Redesigning a minibinder against a Fis family transcriptional regulator

The target is a Fis family transcriptional regulator from Burkholderiaceae.

Target sequence: MRRTPLSREQLLPIAPGKARTLSLKSHLALAALRQGHGNEDLASELLKTLYLTFFANEAEKRNGLFETFLAAELALKACIHHAVTADEWRLDPSHCEVIEAVLRAYDAQLASRSSFIMHLSG

Starting binder: MAKELELTERQKEILEEILEKGDPIARRIVRYLLDLIEKKGSKKAAKIFFSFLEFYEELKKAAQ

Backbone model:
């Protein structure tokens, strides 16, 4: 439960390939939920990514995405509610589209090498 | 808060910060998960909730 140890990646501004690793993690979580093969850990991972993306977007004062974040939060809420009541971790296709839009914003933030995001991955 | 939910003092501090001073998205997330824990007793929702509190704390540290 302790924070991750200080790594060479945390001592550098941005580690090569770290952005790809973080992106893949989130997209794989979404793919699992699309297929009905998710679990609470993967849903948690997406929830964190959605929130981090929103937070970074607000810190950079970018416009035009607040409604997308609300829709994505609602989509993941519905997935969690369904899993709690029916024991199935599945996202409906329209909800997947909204979450994909957030993941595209996340990927753009990773490409801009926001030290804020890279620090949290540590 | 649901009686099944045992929060450490640190976790209580984080939750209060979110509820009192958090952005709308963080508040919606924690309120929904707490409601699901309280009304359904969901261990799944509790796991996600505790994980989110830890994440939020790390996020706030990084933003300092």
């Amino acid at each position: 439960m302790r924070r991750t140890p200080l790594s060479r990646e945390q001592l550098l501004p941005i580690a090569p390939g770290k952005a790809r690793t973080l992106s893949l993690k989130s997209h794989l979580a979404l793919a699992a939920l699309r297929q009905g093969h998710g679990n609470e850990d993967l849903a948690s991972e997406l929830l964190k990514t959605l929130y981090l993306t929103f937070f970074a977007n607000e810190a950079e004062k970018r416009n035009g995405l607040f409604e997308t974040f609300l829709a994505a939060e609602l989509a993941l809420k519905a997935c969690i509610h369904h899993a709690v009541t029916a024991d199935e971790w599945r996202l409906d296709p329209s909800h997947c589209e909204v979450i994909e839009a957030v993941l595209r914003a996340y990927d753009a933030q990773l490409a801009s090498r926001s030290s804020f995001i890279m620090h949290l991955s540590g | 808060m649901a009686k099944e939910l045992e929060l450490t003092e640190r976790q209580k501090e984080i939750l209060e910060e979110i509820l009192e001073k958090g952005d709308p998205i963080a508040r919606r997330i924690v309120r929904y998960l707490l409601d699901l824990i309280e009304k359904k007793g969901s261990k799944k929702a509790a796991k996600i909730f505790f994980s989110f509190l830890e994440f939020y704390e790390e996020l706030k540290k990084a933003a300092q």

Every structure and binding change described here is a computer prediction, not a laboratory observation.

Round 1. Does I18A+K40Y weaken the interaction, given that binder I18 in helix 1 has no lasting target contact and K40 in helix 2 rests against target V84? No, the predicted interaction tightens greatly, and this design becomes the parent for the next round. Y40 lies against target H81, V84 and T85 and hydrogen-bonds to H81, while the binder shifts position. The ring's broader contact probably helps, though this round cannot separate the two replacements.

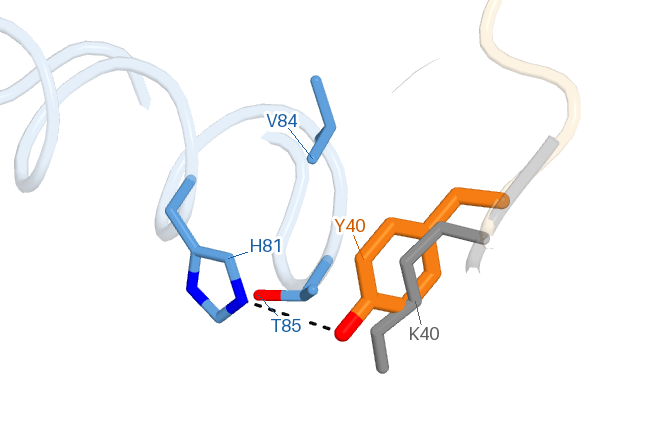
K40Y, with the old side chain gray, the new one orange, and target H81, V84 and T85 blue. Here and below, any dashes link polar atoms that lie close in one sampled model; the text follows the consensus of the predictions, so the two can differ.

Round 2. Will D23Y+K44M+I48Q+A62L let the binder engage more strongly? In the parent, loop residue D23 touches target F55. In helix 3, K44 meets target E40 and W89 and forms a salt bridge with D87, I48 sits among target E40, S44, I80 and W89, and A62 has no regular partner. No, predicted binding is far weaker, and no reliable complex emerges. Losing the salt bridge and making position 48 polar are plausible causes.

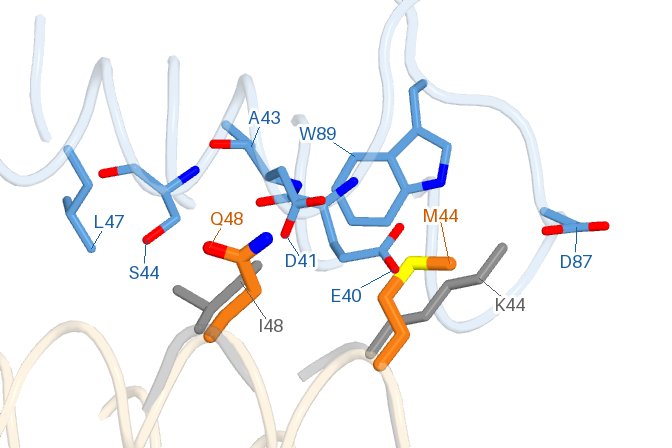
I48Q and K44M overlaid on the parent's pose, with target E40, D41, A43, S44, L47, D87 and W89.

Round 3. If only improvements count, does K60M qualify, at a helix 3 position with no lasting target contact? It qualifies; predicted binding goes up, and M60 is carried forward. The methionine reaches target F55, so a flexible nonpolar side chain seems to extend the hydrophobic interface where lysine does not.

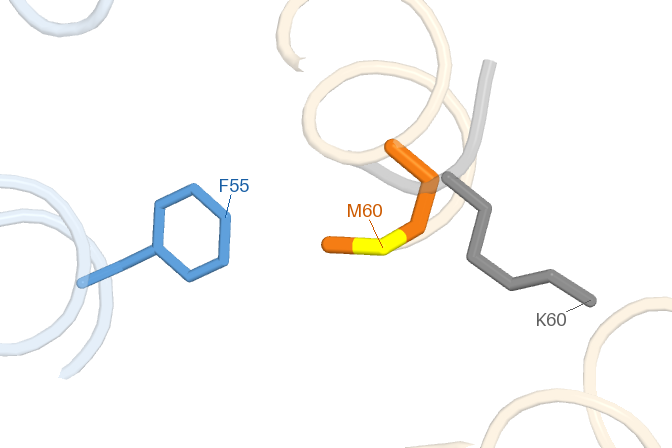
K60M beside target F55.

Round 4. Is L59V tolerated, when this helix 3 leucine touches target Y51, F55 and L120? Yes, predicted affinity is about the same, and the parent keeps L59. Valine reaches the same partners, which suggests that a smaller hydrophobic side chain is enough here.

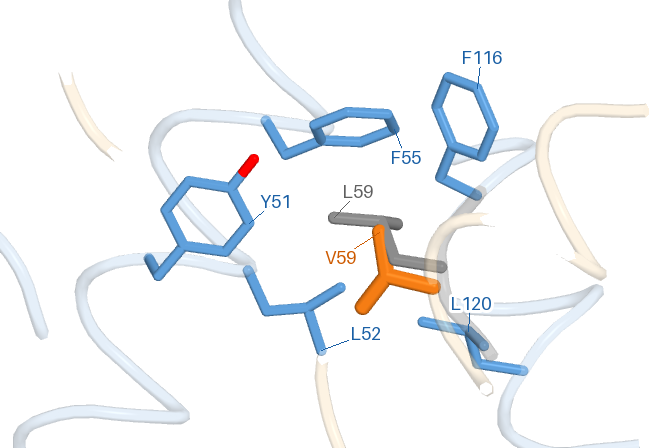
L59V with target Y51, L52, F55, F116 and L120.

Round 5. Weaker or stronger: the binder with L36N, which removes a helix 2 leucine lying against target H81 and V84? Much weaker, by prediction, with no dependable placement on the target. Asparagine is close to leucine in size, so its polar amide is the likely mismatch for this patch.

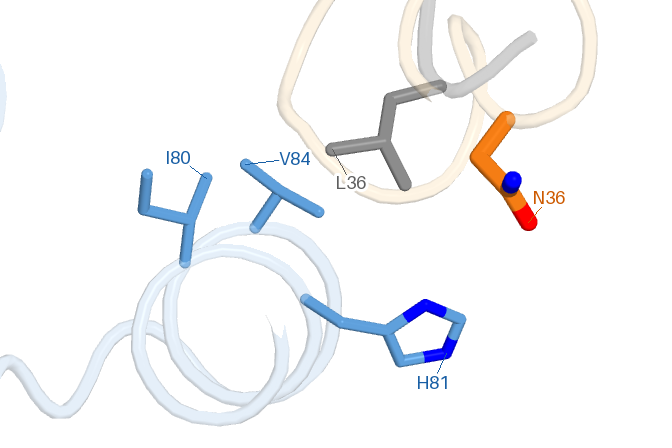
L36N overlaid on the parent's pose, with target I80, H81 and V84.

Round 6. Is R28E+F55Y a gain, a loss or a wash? Binder R28 in helix 2 pairs with target E73 near the like-charged K77, and binder F55 in helix 3 nestles against target K48, Y51 and L52. It is a large predicted loss, leaving the bound arrangement uncertain. Glutamate may repel target E73, or the tyrosine hydroxyl may be costly to bury.

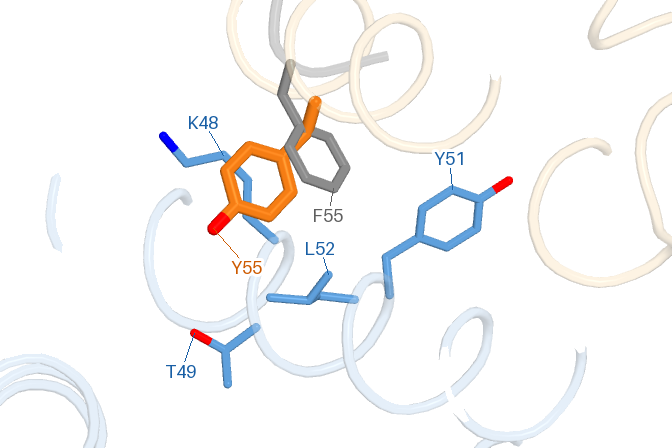
Binder F55Y with target K48, T49, Y51 and L52.

Round 7. Does D23N+K44T+K47E+F55V weaken the interaction? Binder D23 hydrogen-bonds to target Y51, K44 pairs with target D87, K47 pairs with target E40 and D41, and binder F55 covers target K48, Y51 and L52. Yes, the predicted interaction weakens sharply, and no trustworthy complex remains. K47E points a negative charge toward acidic residues and F55V removes a ring, and either could contribute.

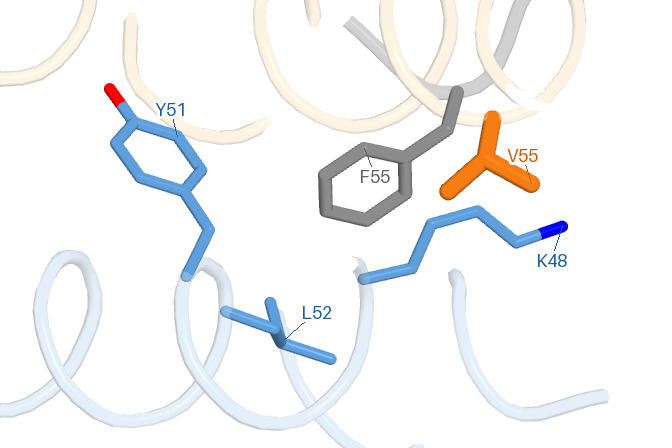
Binder F55V overlaid on the parent's pose, with target K48, Y51 and L52.

Round 8. Will K44I+A45E+K47A+F55Y, all in helix 3, give a stronger hold? The lysines bridge to target D87, E40 and D41, A45 grazes target V84, and binder F55 meets target K48, Y51 and L52. No, the modelled hold is much weaker, and the new contacts cannot be assigned. Removing positive charges and adding a negative one probably suits this acidic region poorly.

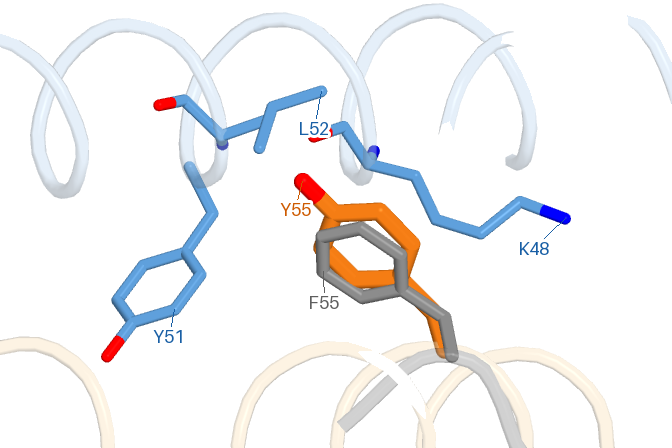
Binder F55Y placed on the parent's pose, beside target K48, Y51 and L52.

Round 9. Does I29N+F55Y qualify as an improvement, when I29 in helix 2 touches target L47 and Y51, and binder F55 touches target K48, Y51 and L52? It doesn't; predicted binding falls steeply, with no clear docking position. Both replacements add polar groups around target Y51, which may spoil the nonpolar packing there.

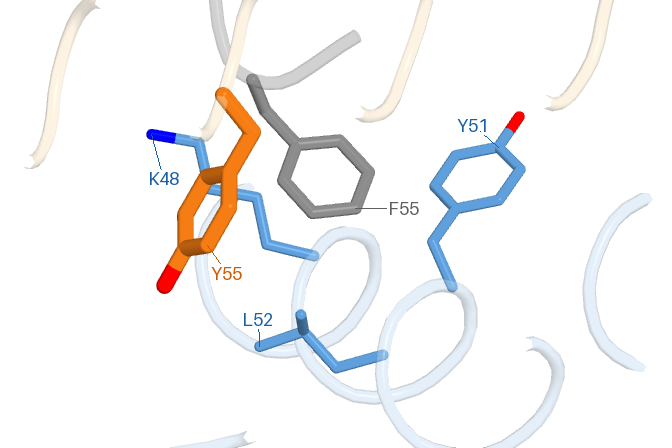
Binder F55Y with target K48, Y51 and L52.

Round 10. Is I25K tolerated without loss of affinity, where this helix 2 isoleucine sits among target Y51, F54, F66 and F69? No, much of the predicted affinity is lost, and the binder cannot be placed reliably. The likely reason is the cost of taking a charge out of water and into an aromatic pocket.

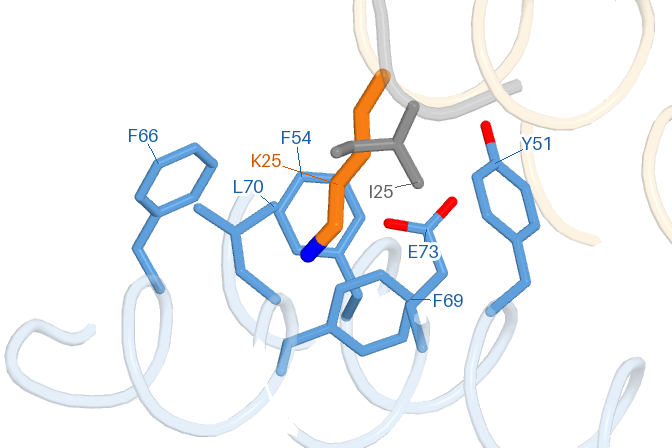
I25K overlaid on the parent's pose, with target Y51, F54, F66, F69, L70 and E73.

Round 11. Weaker or stronger: the binder with Y40W+A45L+K47R+L59M? Y40 leans on target H81 and T85, A45 brushes target V84, K47 pairs with target E40 and D41, and L59 meets target Y51, F55 and L120. Far weaker in the prediction, with no settled complex. Each replacement keeps its broad chemical class, so size or shape may matter, but the contacts do not identify a cause.

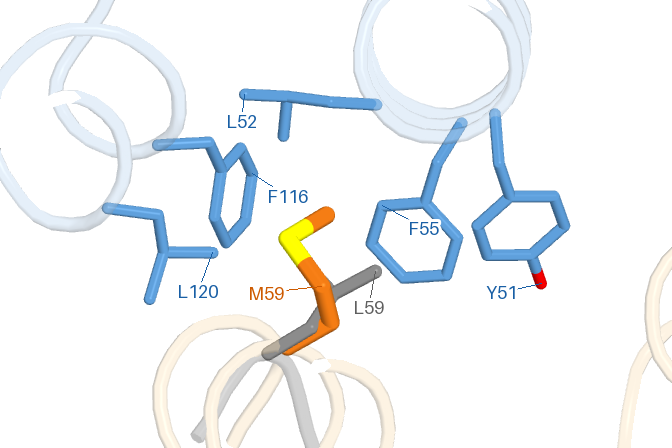
L59M overlaid on the parent's pose, with target Y51, L52, F55, F116 and L120.

Round 12. Gain, loss or wash for Y40K, which restores the starting lysine where tyrosine lies against target H81 and T85? A large predicted loss. The lysine reaches only target V84. Because binder A18 stays in place, this isolates position 40 and supports the tyrosine as a main source of the gain in round 1.

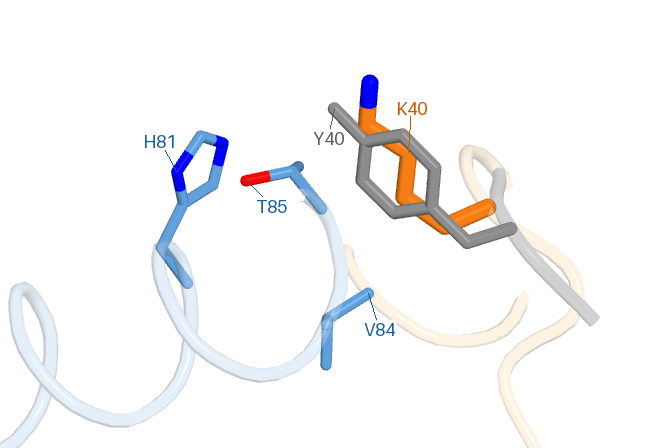
Y40K with target H81, V84 and T85.

Round 13. Does A63R, replacing an alanine that touches target F55 near the end of helix 3, weaken the interaction? Yes, the computed interaction is far weaker, and its geometry becomes uncertain. Arginine may be too long or too polar for a spot where a methyl group meets an aromatic ring.

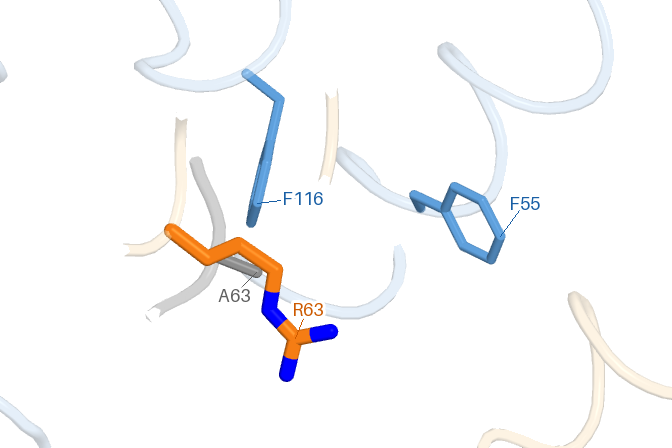
A63R with target F55 and F116.

Round 14. Will I25L+A26W+R28H+L36Q, all in helix 2, make the binder engage more strongly? I25 occupies the pocket of target Y51, F54, F66 and F69, A26 touches target Y51, R28 pairs with target E73, and L36 meets target H81 and V84. No, it is predicted to engage far less strongly, without a convincing complex. Crowding by tryptophan and a lost salt bridge are possible causes, and the amide at 36 echoes round 5.

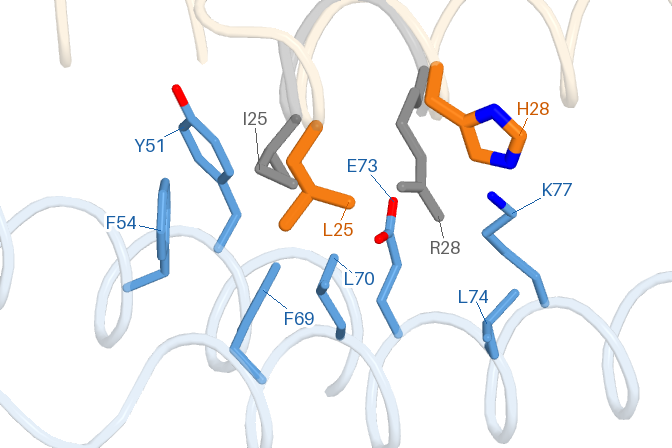
I25L and R28H overlaid on the parent's pose, with target Y51, F54, F69, L70, E73, L74 and K77.

Round 15. Does D23V+K44F count as an improvement, when D23 hydrogen-bonds to target Y51, and K44 touches target E40 and W89 while pairing with D87? It doesn't; predicted binding goes down. The binder docks differently, with V23 making no consistent contact and F44 meeting target F54, E58 and F66. The original polar contacts may help set its orientation.

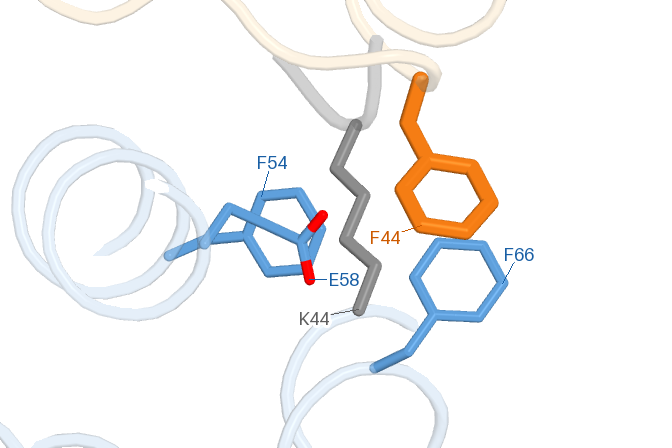
K44F with target F54, E58 and F66, the parent overlaid on the variant's pose.

Round 16. Is A26M+K44F+F55Y+L59R tolerated? Binder A26, F55 and L59 all surround target Y51, with L59 also reaching target F55 and L120, while K44 bridges to target D87. No, predicted affinity drops heavily, and no dependable pose is found. Added bulk and charge around target Y51 could be responsible, as could the missing salt bridge.

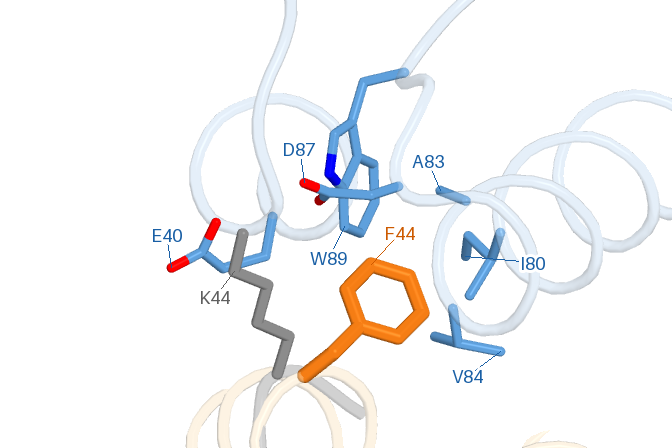
K44F overlaid on the parent's pose, with target E40, I80, A83, V84, D87 and W89.

Round 17. Weaker or stronger: the binder with I25L+Y32F+E57D+L59V? In helix 2, I25 fills the aromatic pocket, and Y32 touches target K77 and hydrogen-bonds to the target backbone at K77 and H81. In helix 3, E57 has no regular partner, and L59 meets target Y51, F55 and L120. Stronger, by prediction, and all four replacements are kept. L25 touches target Y51, F54 and E73, and F32 lies against target K77, I80 and H81. V59 retains only target F55, and D57 still has no partner. Closer packing by F32 may outweigh the lost hydrogen bonds, but no single replacement can be credited.

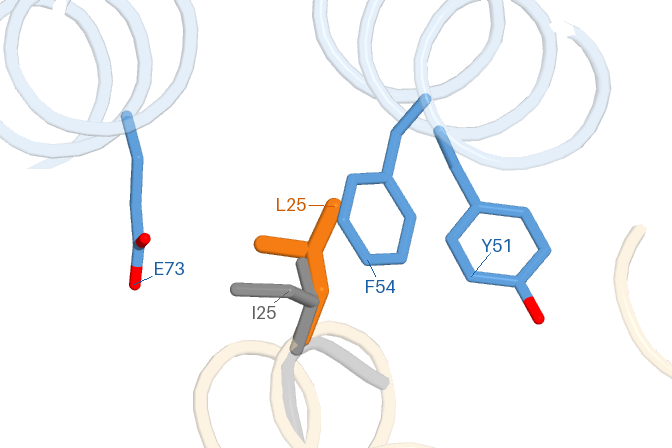
I25L with target Y51, F54 and E73, the previous parent overlaid on the variant's pose.

The best design comes from round 17. It carries I18A+I25L+Y32F+K40Y+E57D+L59V+K60M and is predicted to bind far better than the start, with a confidently modelled interface.

Final binder: MAKELELTERQKEILEEALEKGDPLARRIVRFLLDLIEKYGSKKAAKIFFSFLEFYDEVMKAAQ

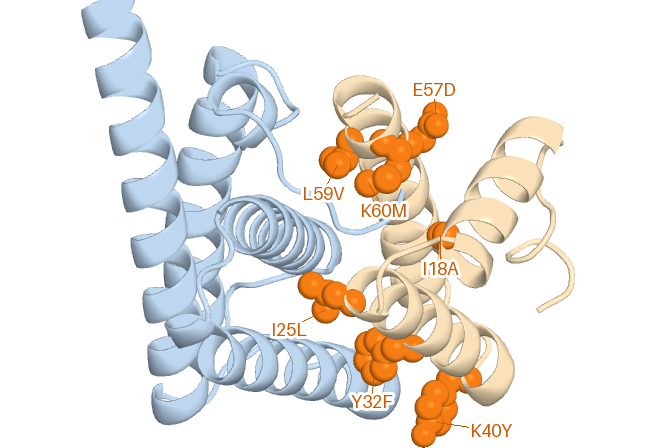
The final complex, with the target pale blue, the binder pale orange, and side chains that differ from the start as orange spheres.

What does this target want from a binder? The predictions favor a largely hydrophobic face built from helices 2 and 3. The clearest gains are tyrosine at binder position 40, spread over target H81, V84 and T85, and methionine at 60, against target F55. Single replacements also favor leucine over asparagine at 36, alanine over arginine at 63, and isoleucine over lysine at 25, where the best design has leucine. Position 59 accepts leucine or valine.

Other preferences are less certain because they rest on combined replacements. The predictions favor keeping binder A26 small, I29 and I48 aliphatic, and position 32 aromatic. They also favor phenylalanine at binder 55, against target K48, Y51 and L52: every variant with tyrosine or valine there fares much worse, though neither is tried alone. The best design keeps salt bridges from R28 to target E73, from K44 to target D87, and from K47 to target E40 and D41, along with the hydrogen bond from D23 to target Y51.

The predictions argue against putting charges or amides into the nonpolar contacts and, more tentatively, against enlarging the small interface residues or removing the positive charges that face the target's acidic side chains.